Interviewer: Which surface of the target does this binder cover?

Designer: The target is a TusA family sulfurtransferase from Devosiaceae. A 90-residue helical minibinder covers its proline-rich N-terminal tail, a cysteine-bearing loop and the neighboring helices. All structures and outcomes here are computational estimates, and none has been measured.

Interviewer: The target sequence is: MPLRWPAPAPPAPASASPTIPTPASASIGCWCLTTDPQTLDCRGLKCPLPVLKLEKRLDETASGAQFVVLATDPMARIDIPLHCRQHGHACTVSEADGVLRFAIVHA

The starting binder is: GGSGDEEELERLVEPRAEKIMKMARENPEKYAGVIEVLDYALEEVAENGLSYDEAQALIFKLSKEKGLSPEMFFKIMVLFHYYYMKYFAQ

Predicted complex (target, then binder):
């Protein structure tokens, strides 16, 4: 069934390396492995953006990394745990004052 | 957030949207529901001026009615976001 809207164009391959100004593994390296929770602020973002932002952060970190995601889109309650479950990451959710908080441990 | 954050996030959307559309072209029966809900939602935005939130709620409702998985709903939202920002957001 053809969509009535034009197909998405692929981005240029060079745009796939947004971290080049620093050594490619340095931003993923040892400081991303600290046990300090890093907060990923997704408040105000609508589905699918919180999951995409989380996915990028997970790609930049190593196993054992811990973060907290903040979100306000009600769909994040479904989307973020689903993504974590699909990739084996630990995820616990809590909520206060209309803000969802996801404590995540990178598998 | 700011326009710099939004531009960076939008760079994440387009390659994912392209990947999903490629999967839909390669397996039209599997993704027929994805395309049907997406097309309906985009037409509602174009014809009736639905906000992003109204369209999201419509997509969620239609996805549930068609029995689509949460994974398929997420794929619809990636595609919807791509088209909404490209053609309707100002």
């Amino acid at each position: 069934m053809p969509l009535r809207w034009p197909a998405p164009a692929p981005p240029a391959p060079a745009s796939a390396s947004p971290t080049i100004p620093t050594p490619a593994s340095a931003s993923i390296g040892c400081w991303c492995l600290t046990t300090d929770p890093q907060t990923l602020d997704c408040r105000g973002l609508k589905c699918p953006l919180p999951v995409l932002k989380l996915e990028k952060r997970l790609d930049e970190t190593a196993s054992g990394a811990q973060f907290v995601v903040l979100a306000t889109d009600p769909m994040a309650r479904i989307d973020i745990p689903l993504h974590c479950r699909q990739h084996g990451h630990a995820c616990t959710v809590s909520e206060a004052d209309g803000v969802l908080r996801f404590a995540i441990v990178h598998a | 957030g700011g326009s710099g954050d939004e531009e960076e996030l939008e760079r994440l959307v387009e390659p994912r949207a392209e990947k999903i559309m490629k999967m839909a072209r390669e397996n039209p029966e599997k993704y027929a529901g994805v395309i049907e809900v997406l097309d309906y939602a985009l037409e509602e935005v174009a014809e009736n001026g639905l906000s992003y939130d109204e369209a999201q709620a419509l997509i969620f409702k239609l996805s549930k009615e068609k029995g689509l998985s949460p994974e398929m709903f997420f794929k619809i939202m990636v595609l919807f976001h791509y088209y909404y920002m490209k053609y309707f957001a100002q």

What comes of lysine in place of the binder's Glu43 and glutamine in place of Glu44?

Designer: Glu43 forms a salt bridge with target Arg4, while Glu44 has no lasting contact. The variant is predicted to stabilize the complex and becomes the incumbent, the design that further mutations build on. The contacts don't explain why: Lys43 sits near the like-charged Arg4, and binder Asp39 also loses its bridge to that arginine.

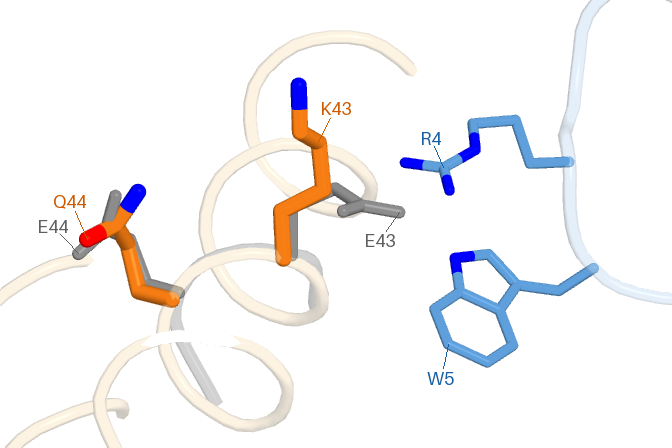
Lysine in place of Glu43 and glutamine in place of Glu44, with old side chains gray, new ones orange, and target Arg4 and Trp5 blue. Each close-up shows one of several predicted models, with close polar atoms joined by dashes; a bond that most other predictions lack is treated as absent in the text.

Interviewer: What about histidine in place of Gln56 and isoleucine in place of Phe60, in helix 3?

Designer: Gln56 hydrogen-bonds to target Asp73, and Phe60 rests against target Met75 and Ile78. This variant is far inferior by the score. Both replacements only graze the target, so losing the large ring's packing may be part of the cost.

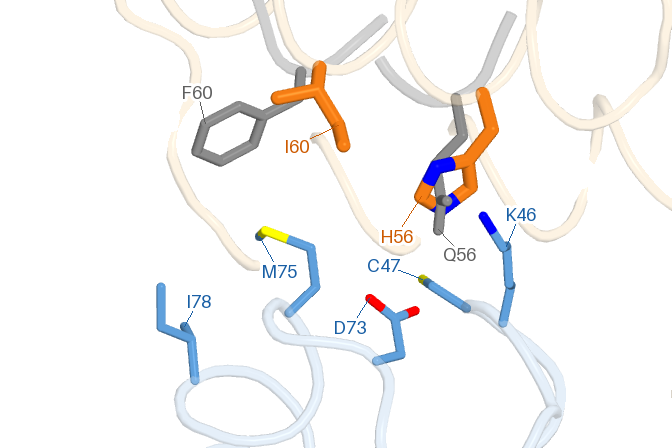
Histidine in place of Gln56 and isoleucine in place of Phe60, with target Asp73, Met75 and Ile78.

Interviewer: And methionine in place of Ile35, with aspartate in place of Pro70?

Designer: Ile35 touches target Leu3, and Pro70 brushes target Ile78 and Leu82. The pair is predicted to boost binding and is carried forward. Met35 reaches target Met1 and Asp70 settles against Ile78; either could contribute.

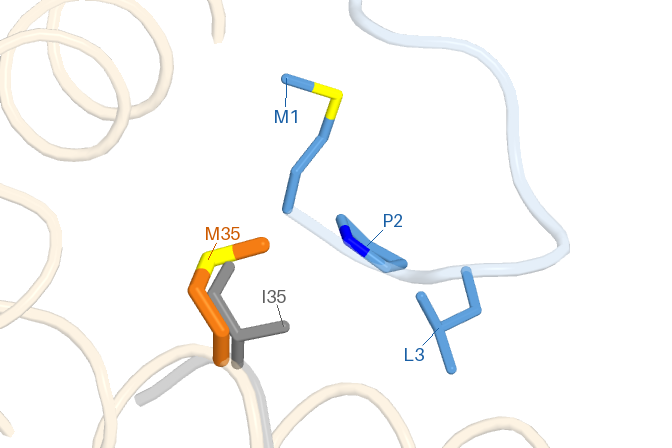
Methionine in place of Ile35, with target Met1, Pro2 and Leu3.

Interviewer: Arginine in place of Gly1 and phenylalanine in place of Leu38?

Designer: Gly1 skims target Asp41, and Leu38 has no regular partner at this stage. The change is computed to be unfavorable. Neither new residue engages the target, and the binder shifts, for reasons the contacts leave unclear.

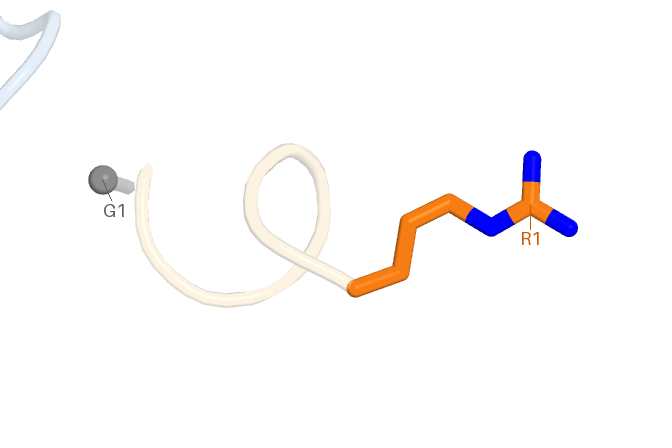
Arginine in place of Gly1, with the old binder overlaid on the new pose and no target residue nearby.

Interviewer: How about methionine in place of Glu8, proline in place of Phe74 and valine in place of Tyr83?

Designer: Glu8 pairs with target Lys56, and Phe74 nestles against target Pro48, Val51 and Asp79. Tyr83 lies on target Trp5 and Pro6, hydrogen-bonding to the latter's backbone. This variant is predicted to destabilize the complex greatly. The binder shifts, Met8 and Pro74 meet target leucines, and Val83 loses contact. Plausibly, proline distorts helix 4 and valine is too short to hold the tail.

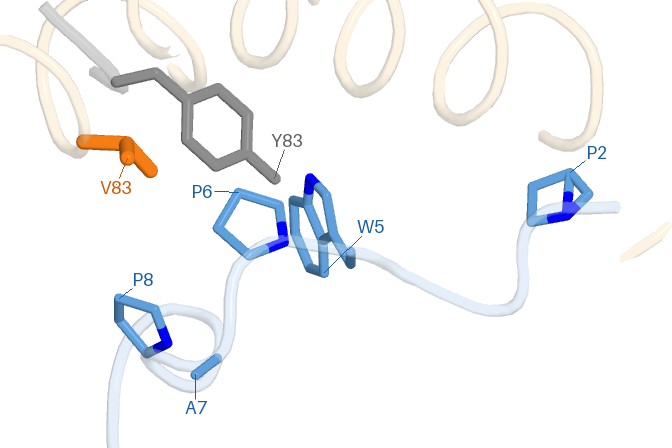
Valine in place of Tyr83, with target Trp5, Pro6 and Pro8.

Interviewer: Methionine in place of Glu14 and tyrosine in place of Leu42?

Designer: Glu14 grazes target Pro8 and Ala9, and Leu42 leans on target Trp5. The result is expected to be a weaker binder. Met14 reaches target Pro13 and Tyr42 keeps Trp5, but binder Phe88 loses that tryptophan and binder Tyr83 its hydrogen bond. The bulkier tyrosine may crowd its neighbors.

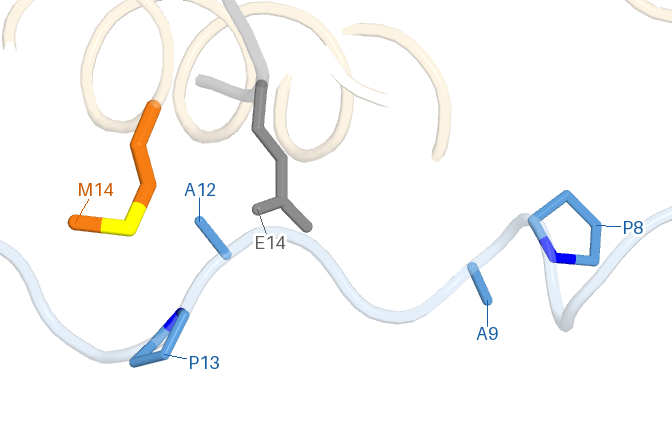
Methionine in place of Glu14, with target Pro8, Ala9 and Pro13.

Interviewer: What of serine in place of Leu9, isoleucine in place of Met21 and phenylalanine in place of Met77?

Designer: Leu9 contacts target Leu49, Leu52 and Lys53; Met21 meets target Pro8, and Met77 target Cys47. Together the mutations are predicted to diminish binding sharply. Ser9 retains only Leu49. Ile21 keeps Pro8 and Phe77 adds target Met75, while binder Gln56 loses its former partners. A small polar serine probably covers the leucine patch poorly, though the new ring could also interfere.

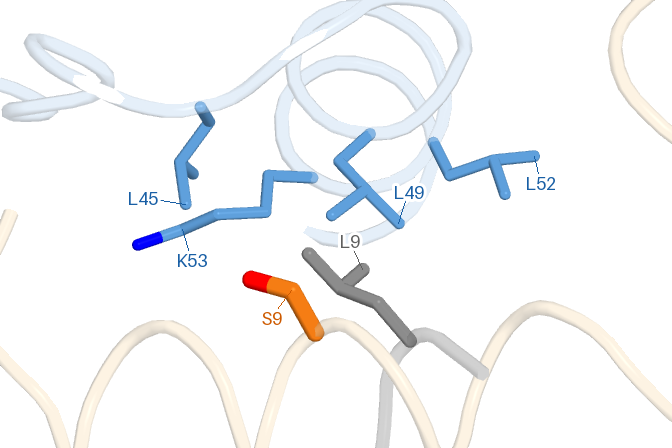
Serine in place of Leu9, with target Leu49, Leu52 and Lys53.

Interviewer: And glutamate in place of Arg16, alanine in place of Gln56 and arginine in place of Phe73?

Designer: Arg16 forms a salt bridge with target Glu55, Gln56 bonds to target Asp73, and both Gln56 and Phe73 touch target Met75. The variant is superior by the score and becomes the incumbent. Arg73 keeps Met75 and adds a salt bridge to target Asp79. That may outweigh Ala56 losing contact and Glu16 lying near the like-charged Glu55, though Glu16 also gains packing against target Leu52.

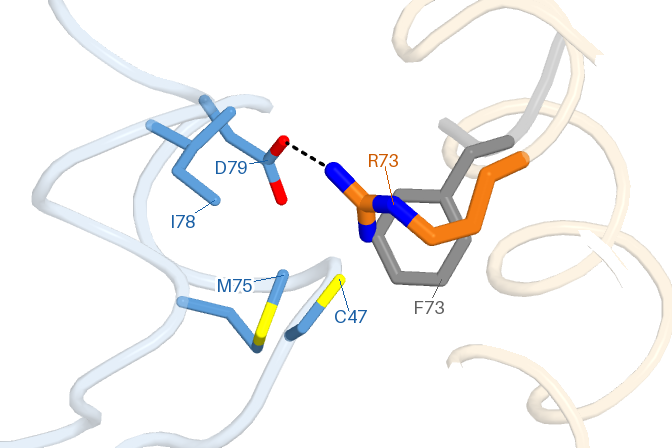
Arginine in place of Phe73, with target Met75, Ile78 and Asp79.

Interviewer: Alanine in place of Glu14 and leucine in place of Met21?

Designer: Glu14 skims the target's tail, and Met21 rests on its Pro8. Predicted binding is essentially unchanged, so the incumbent stays. Ala14 remains peripheral, and Leu21 adds target Leu3 and Ala7 without evident benefit.

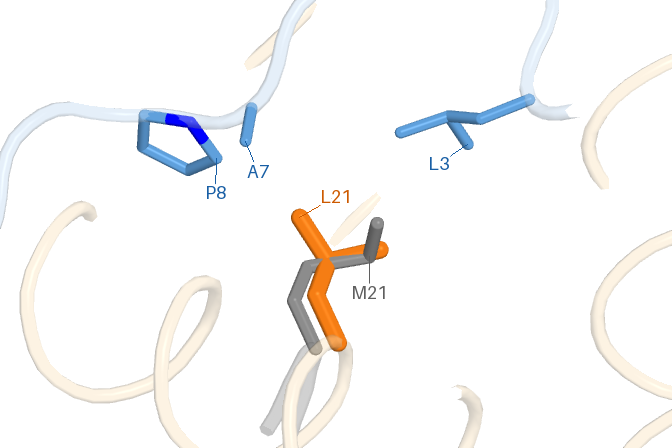
Leucine in place of Met21, with target Leu3, Ala7 and Pro8.

Interviewer: What happens with arginine in place of Leu12 and phenylalanine in place of Arg73?

Designer: Leu12 sits against target Leu52 and Lys56, and Arg73 holds target Met75 and Asp79. This is computed to be highly unfavorable. Arg12 gains a salt bridge to target Glu55 but leaves Leu52, while Phe73 cannot pair with Asp79. The new bridge apparently fails to repay those losses.

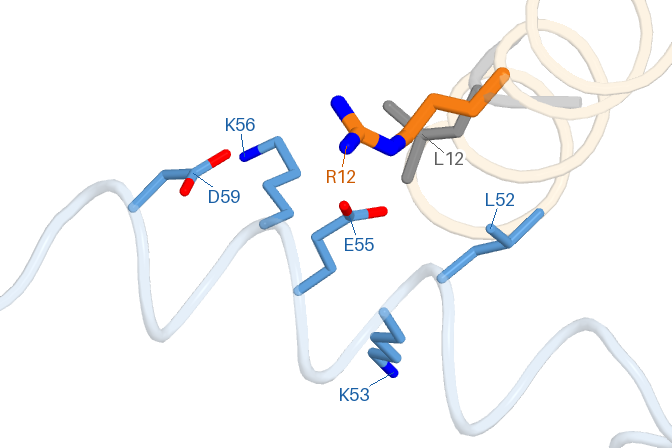
Arginine in place of Leu12, with target Leu52, Glu55 and Lys56.

Interviewer: Glutamate in place of Leu9, methionine in place of Glu14 and glutamate in place of Arg73?

Designer: Leu9 now covers target Leu45, Leu49 and Lys53, Glu14 grazes the tail, and Arg73 pairs with target Asp79. The variant is expected to be a much weaker binder. It docks differently, with none of the new residues engaged. Acidic groups likely suit neither the leucine patch nor the vicinity of Asp79.

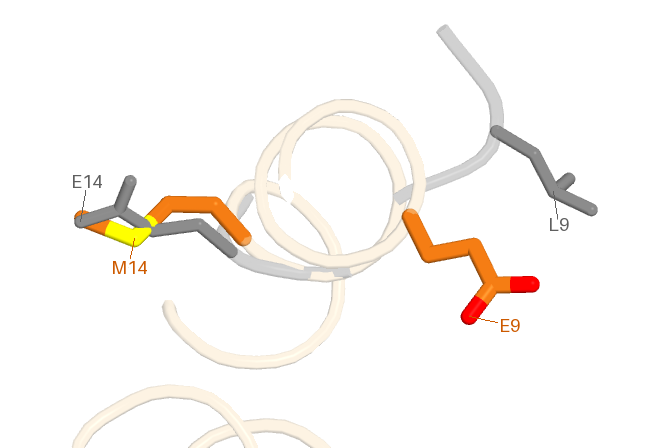
Glutamate in place of Leu9 and methionine in place of Glu14, with the old binder overlaid on the new pose and no target residue nearby.

Interviewer: How about tryptophan in place of Leu9, aspartate in place of Leu12 and tyrosine in place of Val78?

Designer: Both leucines cover the target's leucine patch, and Val78 touches target Pro48. The set is predicted to destabilize the complex severely. No reliable arrangement emerges, so crowding by the rings or burial of a charge remains conjecture.

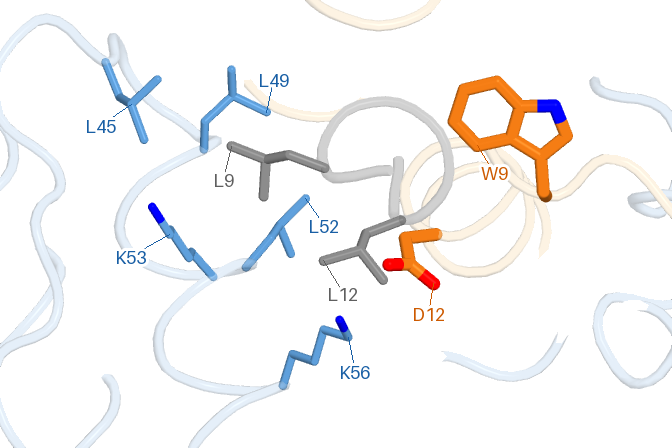
Tryptophan in place of Leu9 and aspartate in place of Leu12, overlaid on the earlier pose beside target Leu45, Leu49 and Leu52.

Interviewer: Phenylalanine in place of Glu18 and tryptophan in place of Tyr82?

Designer: Tyr82 lies against target Pro8, which Glu18 only brushes. By the score, this variant is far inferior. Its placement is too uncertain to supply an explanation, though two larger rings might not fit beside the tail.

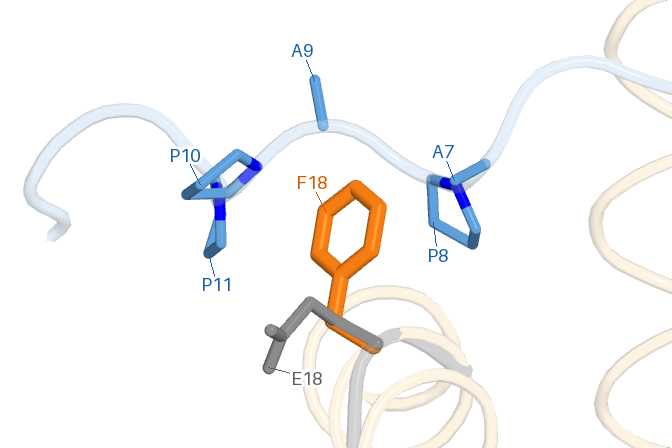
Phenylalanine in place of Glu18, overlaid on the earlier pose beside target Ala7 through Pro11.

Interviewer: And asparagine in place of Glu8, leucine in place of Val13 and glutamate in place of Phe74?

Designer: Glu8 bridges to target Lys56, Val13 skims target Leu49 and Leu52, and Phe74 fits among target Cys47, Pro48, Val51 and Asp79. These mutations are predicted to diminish binding greatly. The binder sits differently, with all three replacements disengaged. Glutamate is probably ill suited to a largely nonpolar site bordered by an aspartate.

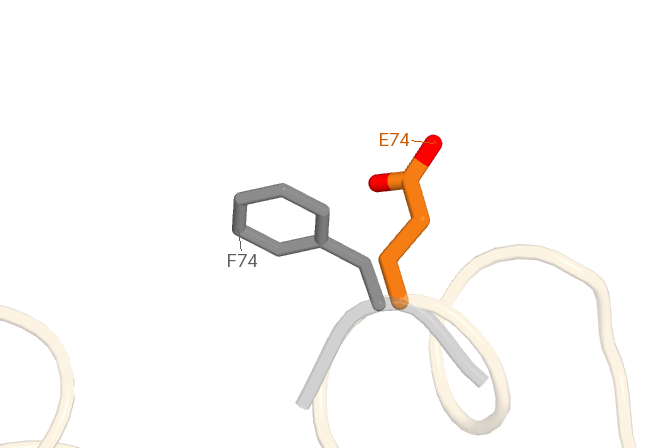
Glutamate in place of Phe74, with the old binder overlaid on the new pose and no target residue nearby.

Interviewer: What about aspartate in place of Glu71, alongside glutamate in place of Phe74?

Designer: Glu71 hydrogen-bonds to target Gln86, and Phe74 fills the site by target Pro48. The pair is computed to be strongly unfavorable. The binder shifts and neither residue holds a contact. Suspicion falls on Glu74 again, although it never appears alone.

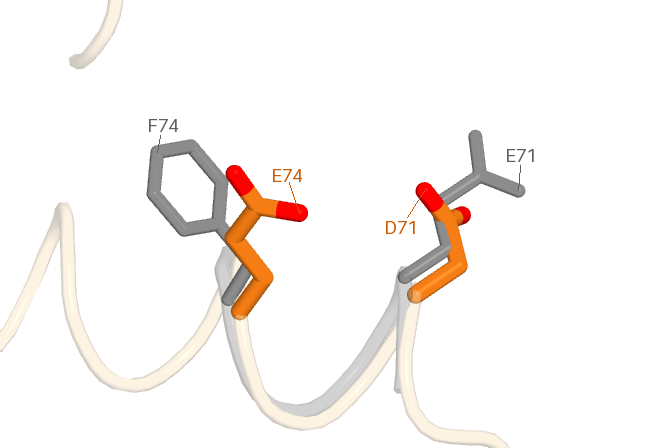
Glutamate in place of Phe74 and aspartate in place of Glu71, with the old binder overlaid on the new pose and no target residue nearby.

Interviewer: Phenylalanine in place of Tyr52, serine in place of Asp70 and phenylalanine in place of His81?

Designer: Tyr52 touches target Lys46 and hydrogen-bonds to the backbone of target Cys47. Asp70 meets target Ile78, and His81 target Pro48 and Leu49. A weaker binder is expected. Phe81 keeps both partners, but Ser70 makes only glancing contact and Phe52 lacks the bonding hydroxyl. Either loss could matter.

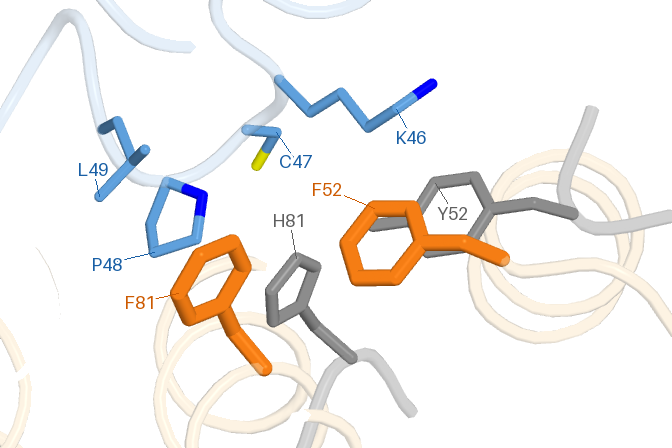
Phenylalanine in place of both His81 and Tyr52, with target Lys46 through Leu49.

Interviewer: Proline in place of Asp53 and methionine in place of Phe74?

Designer: Asp53 forms a salt bridge with target Lys46, and Phe74 lies against target Pro48 and its neighbors. The variant is predicted to destabilize the complex substantially. Pro53 loses the bridge and may strain helix 3. Met74 keeps the same partners, though a flexible chain may fill the space less well than a ring.

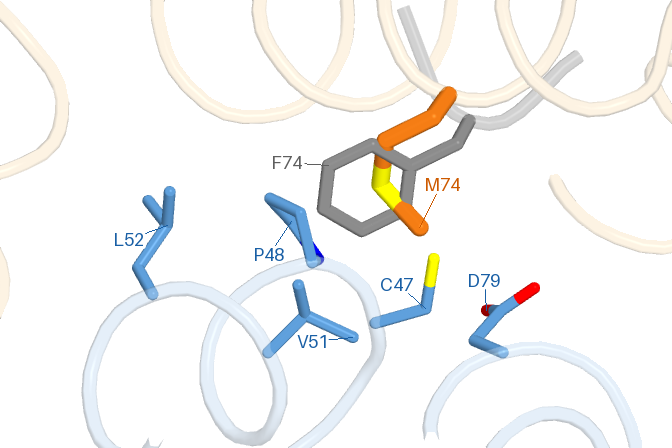
Methionine in place of Phe74, with target Cys47, Pro48, Val51 and Asp79.

Interviewer: What of leucine in place of Met21, glutamate in place of Asp39 and glutamate in place of Gln44?

Designer: Met21 touches target Pro8, Asp39 touches target Leu3, and Gln44 has no lasting partner. The change is computed to be about neutral and is not kept. Those contacts persist and Leu21 adds target Ala7, suggesting room for conservative swaps.

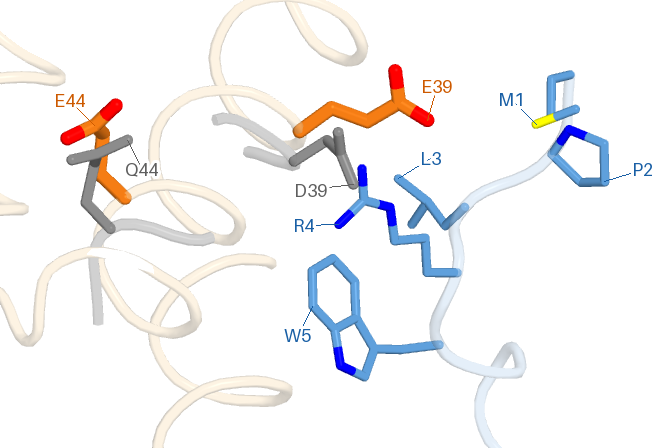
Glutamate in place of both Asp39 and Gln44, with target Met1 through Trp5.

Interviewer: And alanine in place of Arg11, with methionine in place of Leu42?

Designer: Arg11 makes no regular contact, and Leu42 leans on target Trp5. The variant is roughly level by the score, and the incumbent stands. Ala11 stays unengaged, while Met42 seems to supply similar nonpolar packing against Trp5.

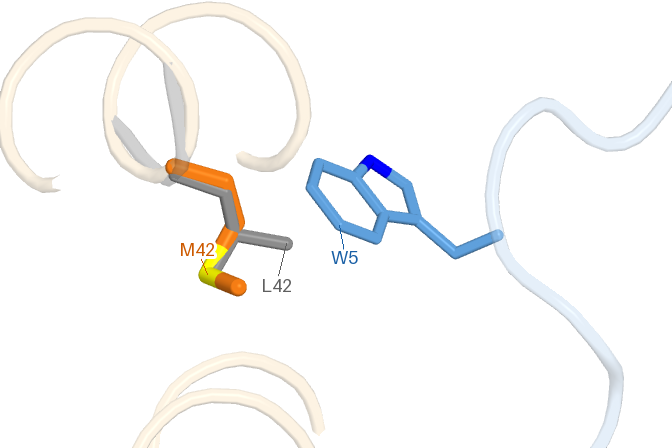
Methionine in place of Leu42 beside target Trp5, with the old binder overlaid on the new pose.

Interviewer: Which design comes out best overall?

Designer: The incumbent, carrying Glu16, Met35, Lys43, Gln44, Ala56, Asp70 and Arg73. It is expected to be a much stronger binder than the starting design.

Its sequence is: GGSGDEEELERLVEPEAEKIMKMARENPEKYAGVMEVLDYALKQVAENGLSYDEAAALIFKLSKEKGLSDEMRFKIMVLFHYYYMKYFAQ

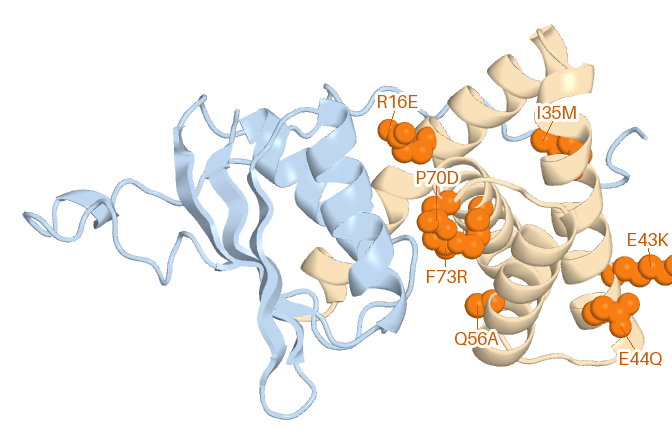
The whole final complex, with the target pale blue, the binder pale orange and side chains that differ from the start as orange spheres.

Interviewer: So what does this target want from a binder?

Designer: The mutations come in groups, so individual roles are inferred. The predictions favor a nonpolar center: binder Leu9 and Leu12 on target Leu45, Leu49 and Leu52, and the ring of binder Phe74 against target Pro48 and Val51. Along the target's tail, they favor keeping binder Tyr82 and Tyr83, with leucine or methionine at positions 21 and 42.

Around that center, they favor matched polar groups: binder Arg73 with target Asp79, binder Asp53 with target Lys46, binder Glu8 with target Lys56, and the hydroxyls of binder Tyr52 and Tyr83 on the target's backbone. They disfavor charged or small polar residues at binder positions 9 and 12, acids at 73 and 74, prolines at 53 and 74, and bulkier rings where side chains already fit.